# Mutating a nanobody against an Anaerofustis HPr protein

The starting design is a 124-residue nanobody set against a largely helical face of its target, an HPr family phosphocarrier protein from Anaerofustis.

Target: MIYSTTVKNETGIHARPAKVLVQEASKFVSDIKIKANDISVNCKSIMSVLALGATKGTNVEIDISGEDEKDAYNAIKYLFENNLNEPK

Starting design: DVQLVESGGGLVQPGGSLRLSCAYSGSISSILMMDWYRQAPGKERELVAGIDSPRLGGADSTNYADSVKGRFTISRDSAKNTVYLQMNSLKPEDTAVYYCNAFTNIGGRPTDYWGQGTQVTVSS

Predicted structure:
Amino acid sequence: MIYSTTVKNETGIHARPAKVLVQEASKFVSDIKIKANDISVNCKSIMSVLALGATKGTNVEIDISGEDEKDAYNAIKYLFENNLNEPK
Amino acid sequence: DVQLVESGGGLVQPGGSLRLSCAYSGSISSILMMDWYRQAPGKERELVAGIDSPRLGGADSTNYADSVKGRFTISRDSAKNTVYLQMNSLKPEDTAVYYCNAFTNIGGRPTDYWGQGTQVTVSS
């Protein structure tokens, strides 16, 4: 399953938004990869997600594949809809 | 493992000030960021303030919840392995248990560590 969105966080997917995303992704057994800036990384690795350089306005694709992919998709979608737990 | 010990909580009148301390020890080189959270009775734990490790981009970077911006200041004394939360202009709605949190990357595994909490009560 693929979820596509644009980063709306003022400082991008940095520190705390990255922590929130990685922690949620780590709850699922599915493979979860996040692609930005032509780089695809393991969404369960905090250092890899931080290295993406996903700034505000960056398009991201999250590729979710596995047994619990529907639950993982819904959870990741919810986080991005809530701005990775940052106020707008 | 990382160990966190909070102190400095207490009872204070509205408009007063408190400084919370969080002493950290153990695998401190694995710490990526440190936060203060708070939890009022019957409410969810919420982020109050955070400070990033220099490893994330050089200088300490700080952030604050809108409800405390301009009143609270997070800081770190690396020589004392201590993070502080200076709380000024305290209001009754700041009443909560305040928790120190360290987010780490030990062996490639992201892990949260929490202190025991310290009670802050703002009341007339």

Numbering is sequential along each chain, with no antibody scheme. All structures and outcomes here are computed, and none has been tested experimentally.

The binder's Asp35 (CDR1) and Asp52 (CDR2) form salt bridges with target Arg16, which also hydrogen-bonds to the backbone of binder Met34 and Ile51. In CDR3, Asn101 and Asp112 engage target Lys19. Binder Leu32, Met33, Phe103 and Asn105 supply the packing.

## Step 1: L32V+M34E+N105M

In CDR1, Leu32 rests on target Ile46 and Met47, and Met34 bonds to Arg16 through its backbone. CDR3's Asn105 lies against Ile46. The predicted change in binding is essentially none.

Val32 loses touch and Glu34 only grazes Arg16, while Met105 meets Val22 and Ile46, and binder Pro110 gains Gln23 and Ser26. Gains may offset losses. The starting design remains the running best.

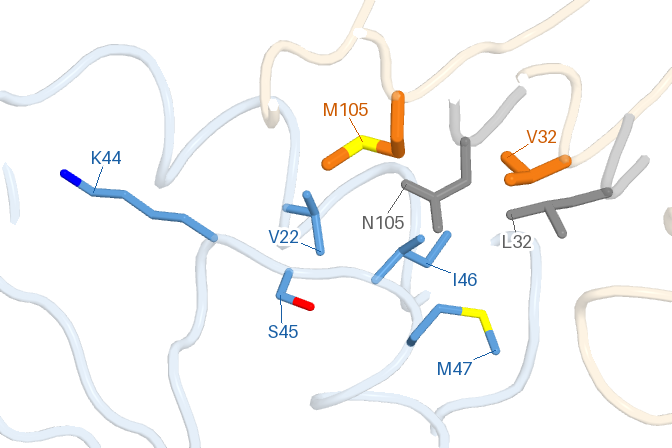
N105M and L32V near target Val22, Ile46 and Met47, with old side chains gray, new ones orange and target residues blue. The close-ups each come from a single predicted structure, whose polar contacts are dashed; only those that persist from model to model count as bonds in the text.

## Step 2: L56F

Leu56 in CDR2 brushes target Ala15 and Leu50. The expected effect on affinity is detrimental. The complex has no reliable placement, perhaps because a rigid ring is too bulky here. Leucine stays.

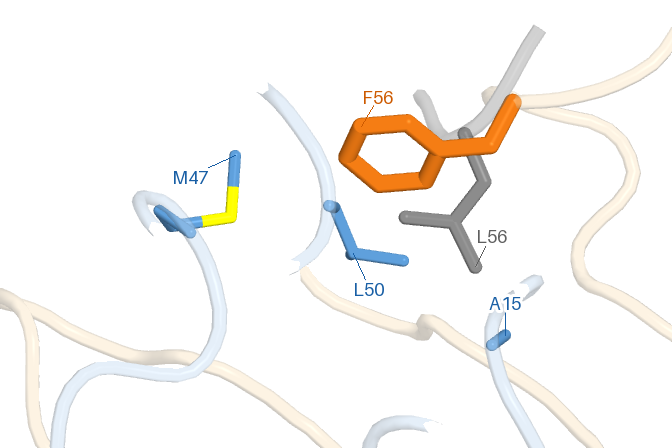
L56F with target Ala15, Met47 and Leu50.

## Step 3: L32I+N101I+F103W

Leu32 touches target Ile46 and Met47, Asn101 hydrogen-bonds to Lys19, and Phe103 lies across Lys19, Gln23 and Ile46. Adding these mutations is predicted to make binding much weaker.

No dependable pose emerges. Isoleucine cannot replace Asn101's side-chain hydrogen bond, but the blame cannot be apportioned. All are dropped.

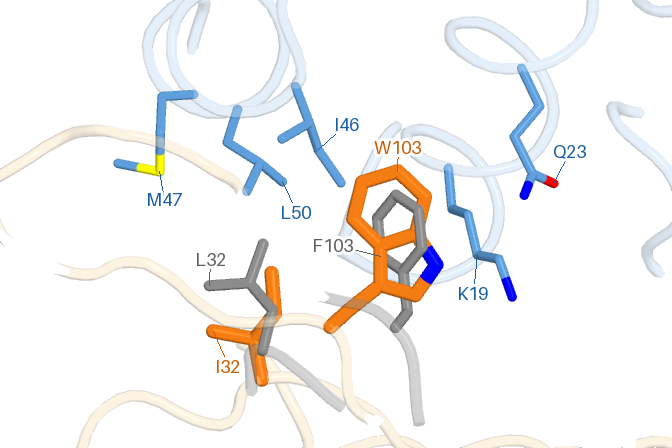
F103W and L32I with target Lys19, Gln23, Ile46, Met47 and Leu50.

## Step 4: L32V+M33Y+F103D

Alongside Leu32 and Phe103, this step changes CDR1's Met33, which nestles against target Ala15, Arg16 and Lys19. Predicted binding moves sharply downward.

The binder finds no settled position. Reshaping so much nonpolar surface at once may be the cause, and the set is discarded.

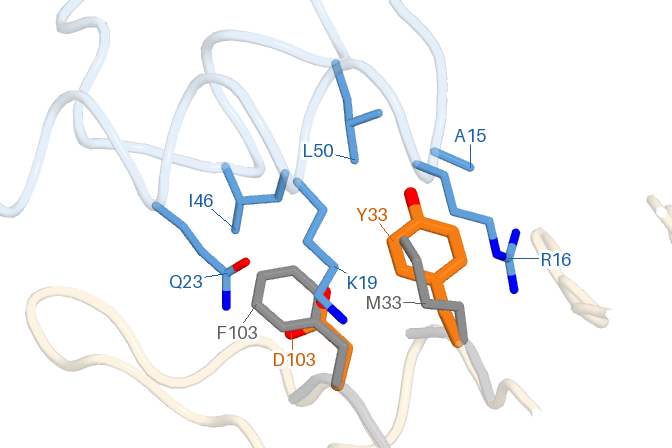
F103D and M33Y, laid onto the earlier design's pose, with target Ala15, Arg16, Lys19, Gln23, Ile46 and Leu50.

## Step 5: L56I

Leu56 has only glancing contact with target Ala15 and Leu50. The computed effect on affinity is beneficial.

Ile56 sits firmly against both. Branching nearer the backbone probably fits this nonpolar patch better than leucine or phenylalanine does. This becomes the running best.

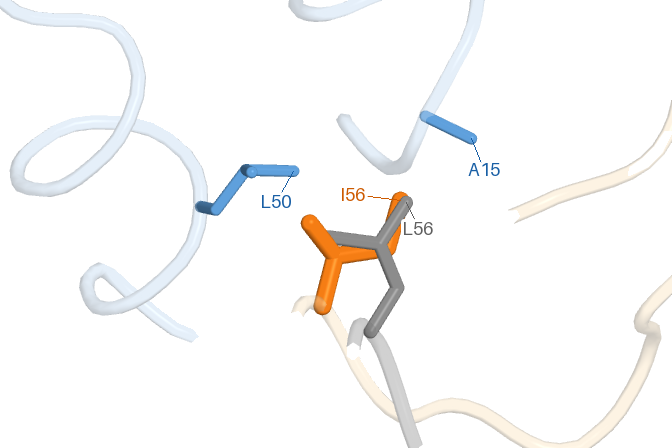
L56I with target Ala15 and Leu50.

## Step 6: F103N

Phe103 spans target Lys19, Gln23 and Ile46. Asparagine here is expected to make binding far weaker.

The pose becomes uncertain. A small amide probably cannot cover Ile46 and the carbon stretches of Lys19 and Gln23 as the ring does. Phenylalanine stays.

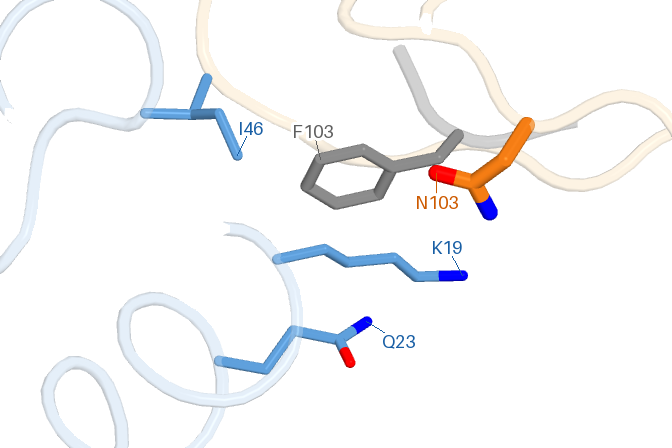
F103N with target Lys19, Gln23 and Ile46.

## Step 7: G108L

Gly108 in CDR3 has no lasting contact with the target. Modelled binding goes down. Leu108 makes none either, so the contacts leave the loss unexplained. The mutation is set aside.

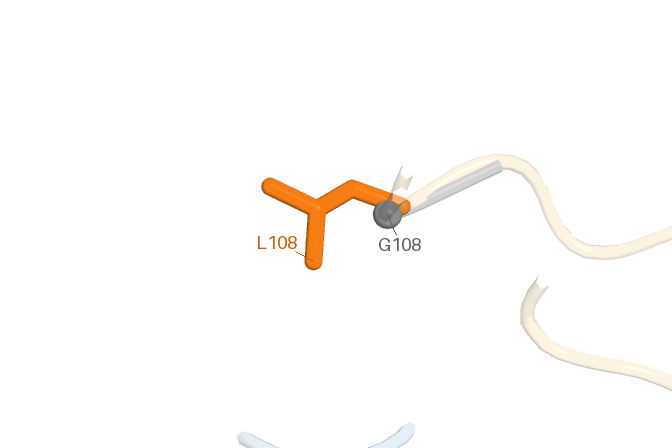
G108L, with no target residue close enough to draw.

## Step 8: N105R

Asn105 leans on target Ile46. The predicted effect on affinity is unfavorable.

Arg105 keeps that contact, but binder Ile51 loses its backbone bond to Arg16. The long, charged side chain may nudge the binder out of place. It is not kept.

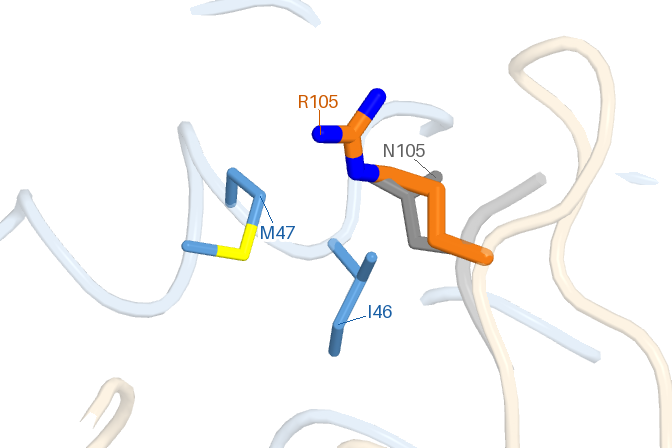
N105R with target Ile46 and Met47.

## Step 9: R55L

Arg55 in CDR2 does not consistently reach the target. Leucine is expected to leave binding about the same. Leu55 is equally uninvolved, suggesting that the charge matters little here. The running best is unchanged.

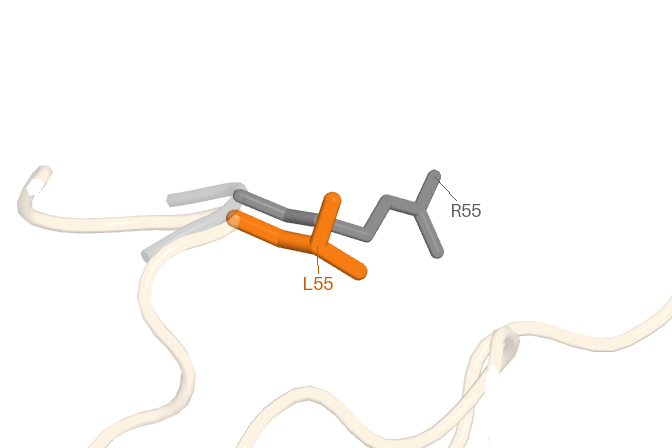
R55L, with no target residue near enough to show.

## Step 10: N105Q

Asn105's only partner is target Ile46. Predicted binding moves sharply upward.

Gln105 still rests on Ile46 and now hydrogen-bonds to the backbone of target Lys44 and Ile46. Binder Pro110 gains Gln23 and Ser26, while Leu32 leaves Ile46 and Met47, and Ile56 leaves Ala15. The extra methylene probably brings the amide within reach of the backbone, making bonds seen with neither methionine nor arginine. This is the new running best.

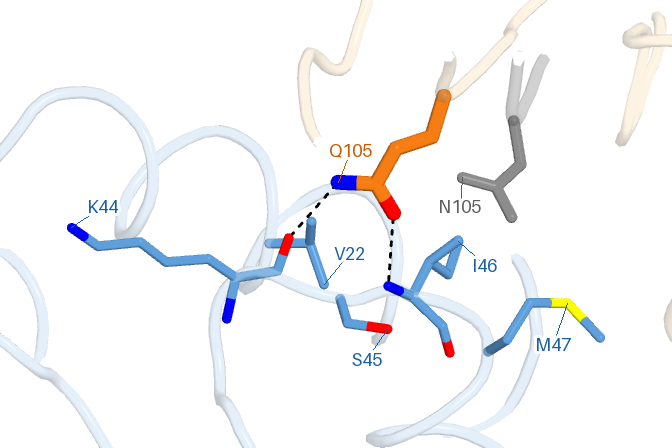
N105Q with target Val22, Lys44, Ser45, Ile46 and Met47.

## Step 11: F103W

Phe103 still covers target Lys19, Gln23 and Ile46. The modelled effect on affinity is detrimental.

Trp103 keeps these partners and hydrogen-bonds to Gln23, and Ile56 regains Ala15. However, Met34's bond to Arg16 disappears, as does the packing of Gln105 with Ile46 and Pro110 with Gln23. The larger ring seems to displace its neighbors, so phenylalanine stays.

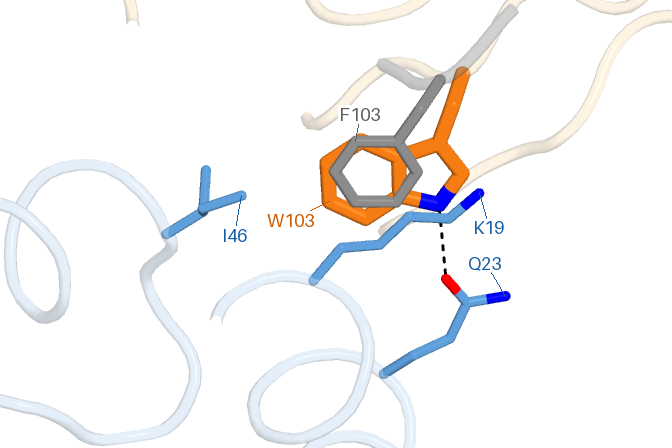
F103W with target Lys19, Gln23 and Ile46.

## Step 12: R55L+G107R+G108L

In the running best, Arg55 skims target Met47, CDR3's Gly107 has no stable partner, and Gly108 grazes Ser26 and Lys44. Adding these mutations is predicted to make binding tighter.

Leu55 still skims Met47 and Arg107 stays clear, while Leu108 settles against target Ser45. Gln105 may have positioned the loop for a leucine that was unfavorable in step 7, but no variant isolates the cause. All three join the running best.

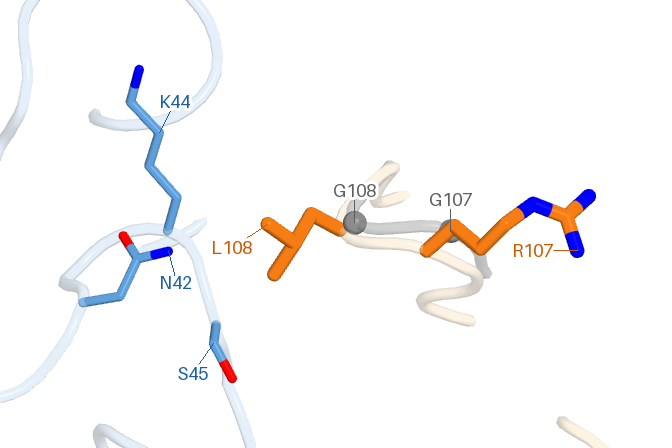
G108L and G107R with target Asn42, Lys44 and Ser45.

## Step 13: D52S

Asp52 forms a salt bridge with target Arg16. Computed binding falls steeply. Ser52 merely brushes Ala15, and a short, neutral hydroxyl is probably a poor substitute for the carboxylate. Aspartate stays.

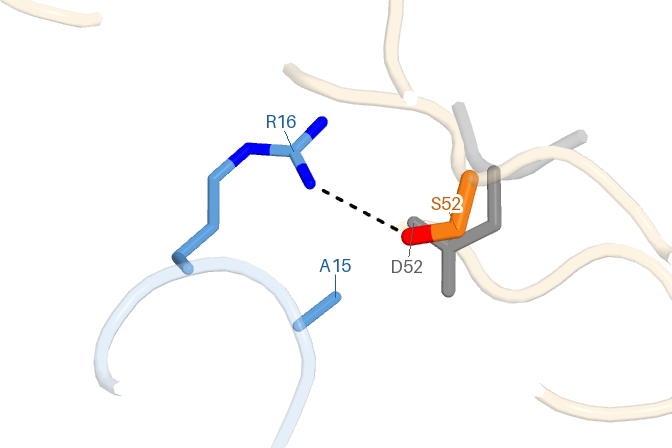
D52S with target Ala15 and Arg16.

## Step 14: D35G

Asp35 also pairs with target Arg16. The expected effect on affinity is strongly detrimental. Gly35 hardly reaches the arginine, suggesting that Asp52 cannot hold it adequately alone. The mutation is dropped.

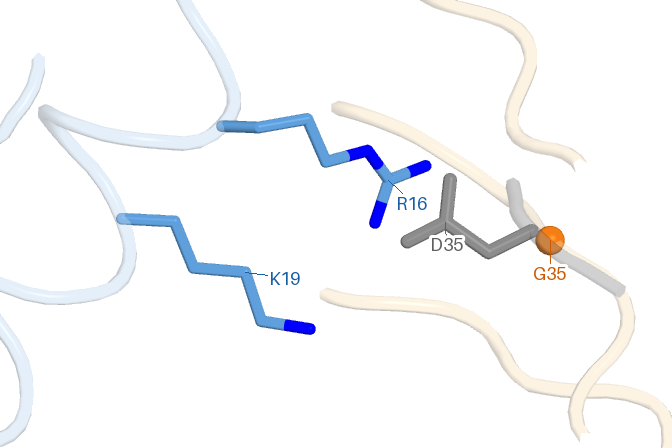
D35G with target Arg16 and Lys19.

## Step 15: I56N+F103Q+D112E

Ile56 now lies against target Met47 and Leu50, and Phe103 against Lys19, Gln23 and Ile46. Asp112 forms a salt bridge with Lys19 and a hydrogen bond with Gln23. These mutations are predicted to make binding much weaker.

No trustworthy pose remains. The amide at 103 echoes step 6 and could suffice, leaving the other mutations' roles unresolved. None is kept.

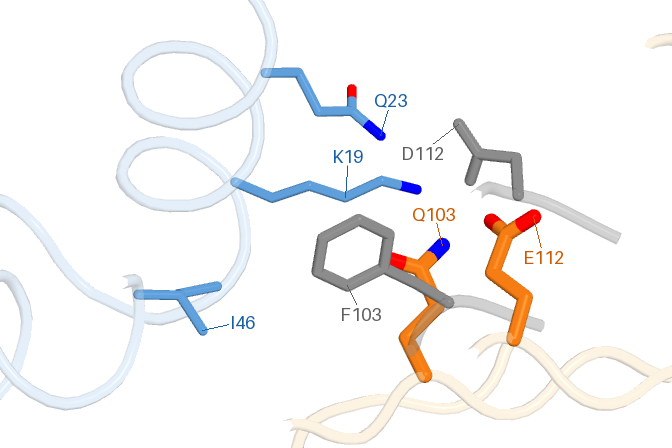
F103Q and D112E with target Lys19, Gln23 and Ile46.

## Step 16: M33I

Met33 touches target Ala15, Arg16 and Lys19. Predicted binding moves downward.

Ile33 keeps Ala15 and Lys19 but loses Arg16. Met34's backbone bond goes too, although binder Asn63 now meets the arginine. A flexible, unbranched chain probably fits beside Arg16 better, so methionine stays.

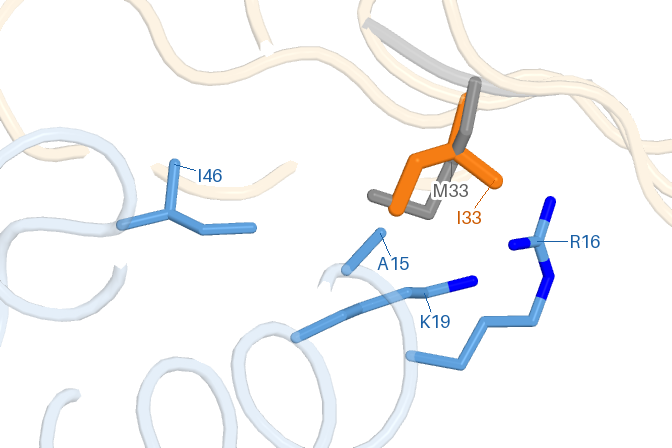
M33I with target Ala15, Arg16, Lys19 and Ile46.

## Step 17: D52A

Asp52 is paired with target Arg16. The computed effect on affinity is severely detrimental.

Ala52 only grazes Ala15. Asp35 gains a salt bridge with Lys19 and Ile56 regains Ala15, but the Met33–Lys19, Met34–Arg16 and Gln105–Ile46 contacts weaken or go. As with serine, the missing charge is the likely cause. Aspartate stays.

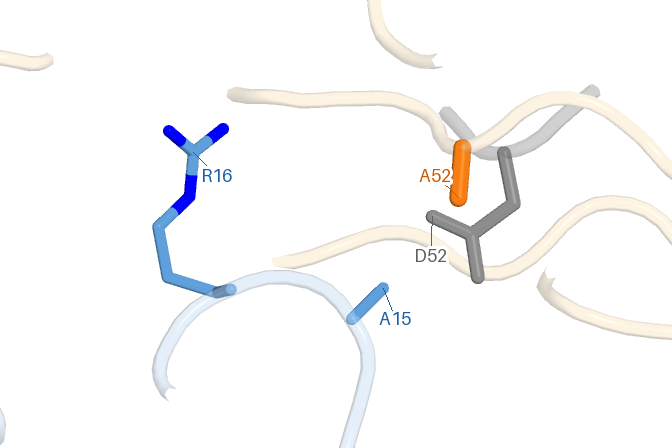
D52A with target Ala15 and Arg16.

## Step 18: D35Q

Asp35 holds target Arg16 by a salt bridge. Glutamine here is expected to make binding far weaker.

Gln35 hydrogen-bonds to Lys19 instead, the pose shifts, and Arg16 loses its contacts with Met33, Met34 and Asp52. Together with glycine, this suggests that the acid helps position the whole binder. The running best stands.

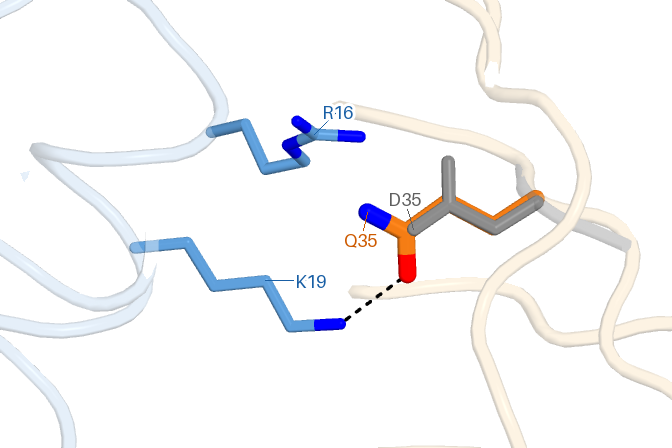
D35Q with target Arg16 and Lys19.

## The final design

The best design overall comes from step 12 and carries R55L+L56I+N105Q+G107R+G108L. Its modelled interface is confident, and its predicted binding is far better than the starting design's.

Final design: DVQLVESGGGLVQPGGSLRLSCAYSGSISSILMMDWYRQAPGKERELVAGIDSPLIGGADSTNYADSVKGRFTISRDSAKNTVYLQMNSLKPEDTAVYYCNAFTQIRLRPTDYWGQGTQVTVSS

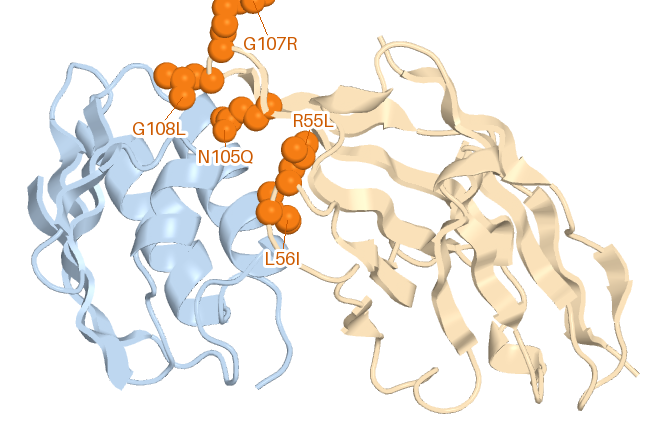
The final complex, with the target pale blue, the binder pale orange and the side chains that differ from the start as orange spheres.

## What this target wants

The predictions favor aspartates at binder positions 35 and 52 around target Arg16, supported by the backbone of Met34 and Ile51 and a flexible Met33. Target Lys19 is met by Asn101 and Asp112, though neither was varied alone.

They also favor closely fitted side chains: phenylalanine at 103 across target Lys19, Gln23 and Ile46, isoleucine at 56 against Met47 and Leu50, and glutamine at 105 to reach the backbone of Lys44 and Ile46. At the rim, binder Pro110 meets Gln23 and Ser26, and Leu108 meets Ser45, though that leucine is favored only in combination.

The predictions argue against neutralizing either aspartate at Arg16, putting a small polar residue or tryptophan at 103, or introducing phenylalanine at 56, isoleucine at 33 or arginine at 105.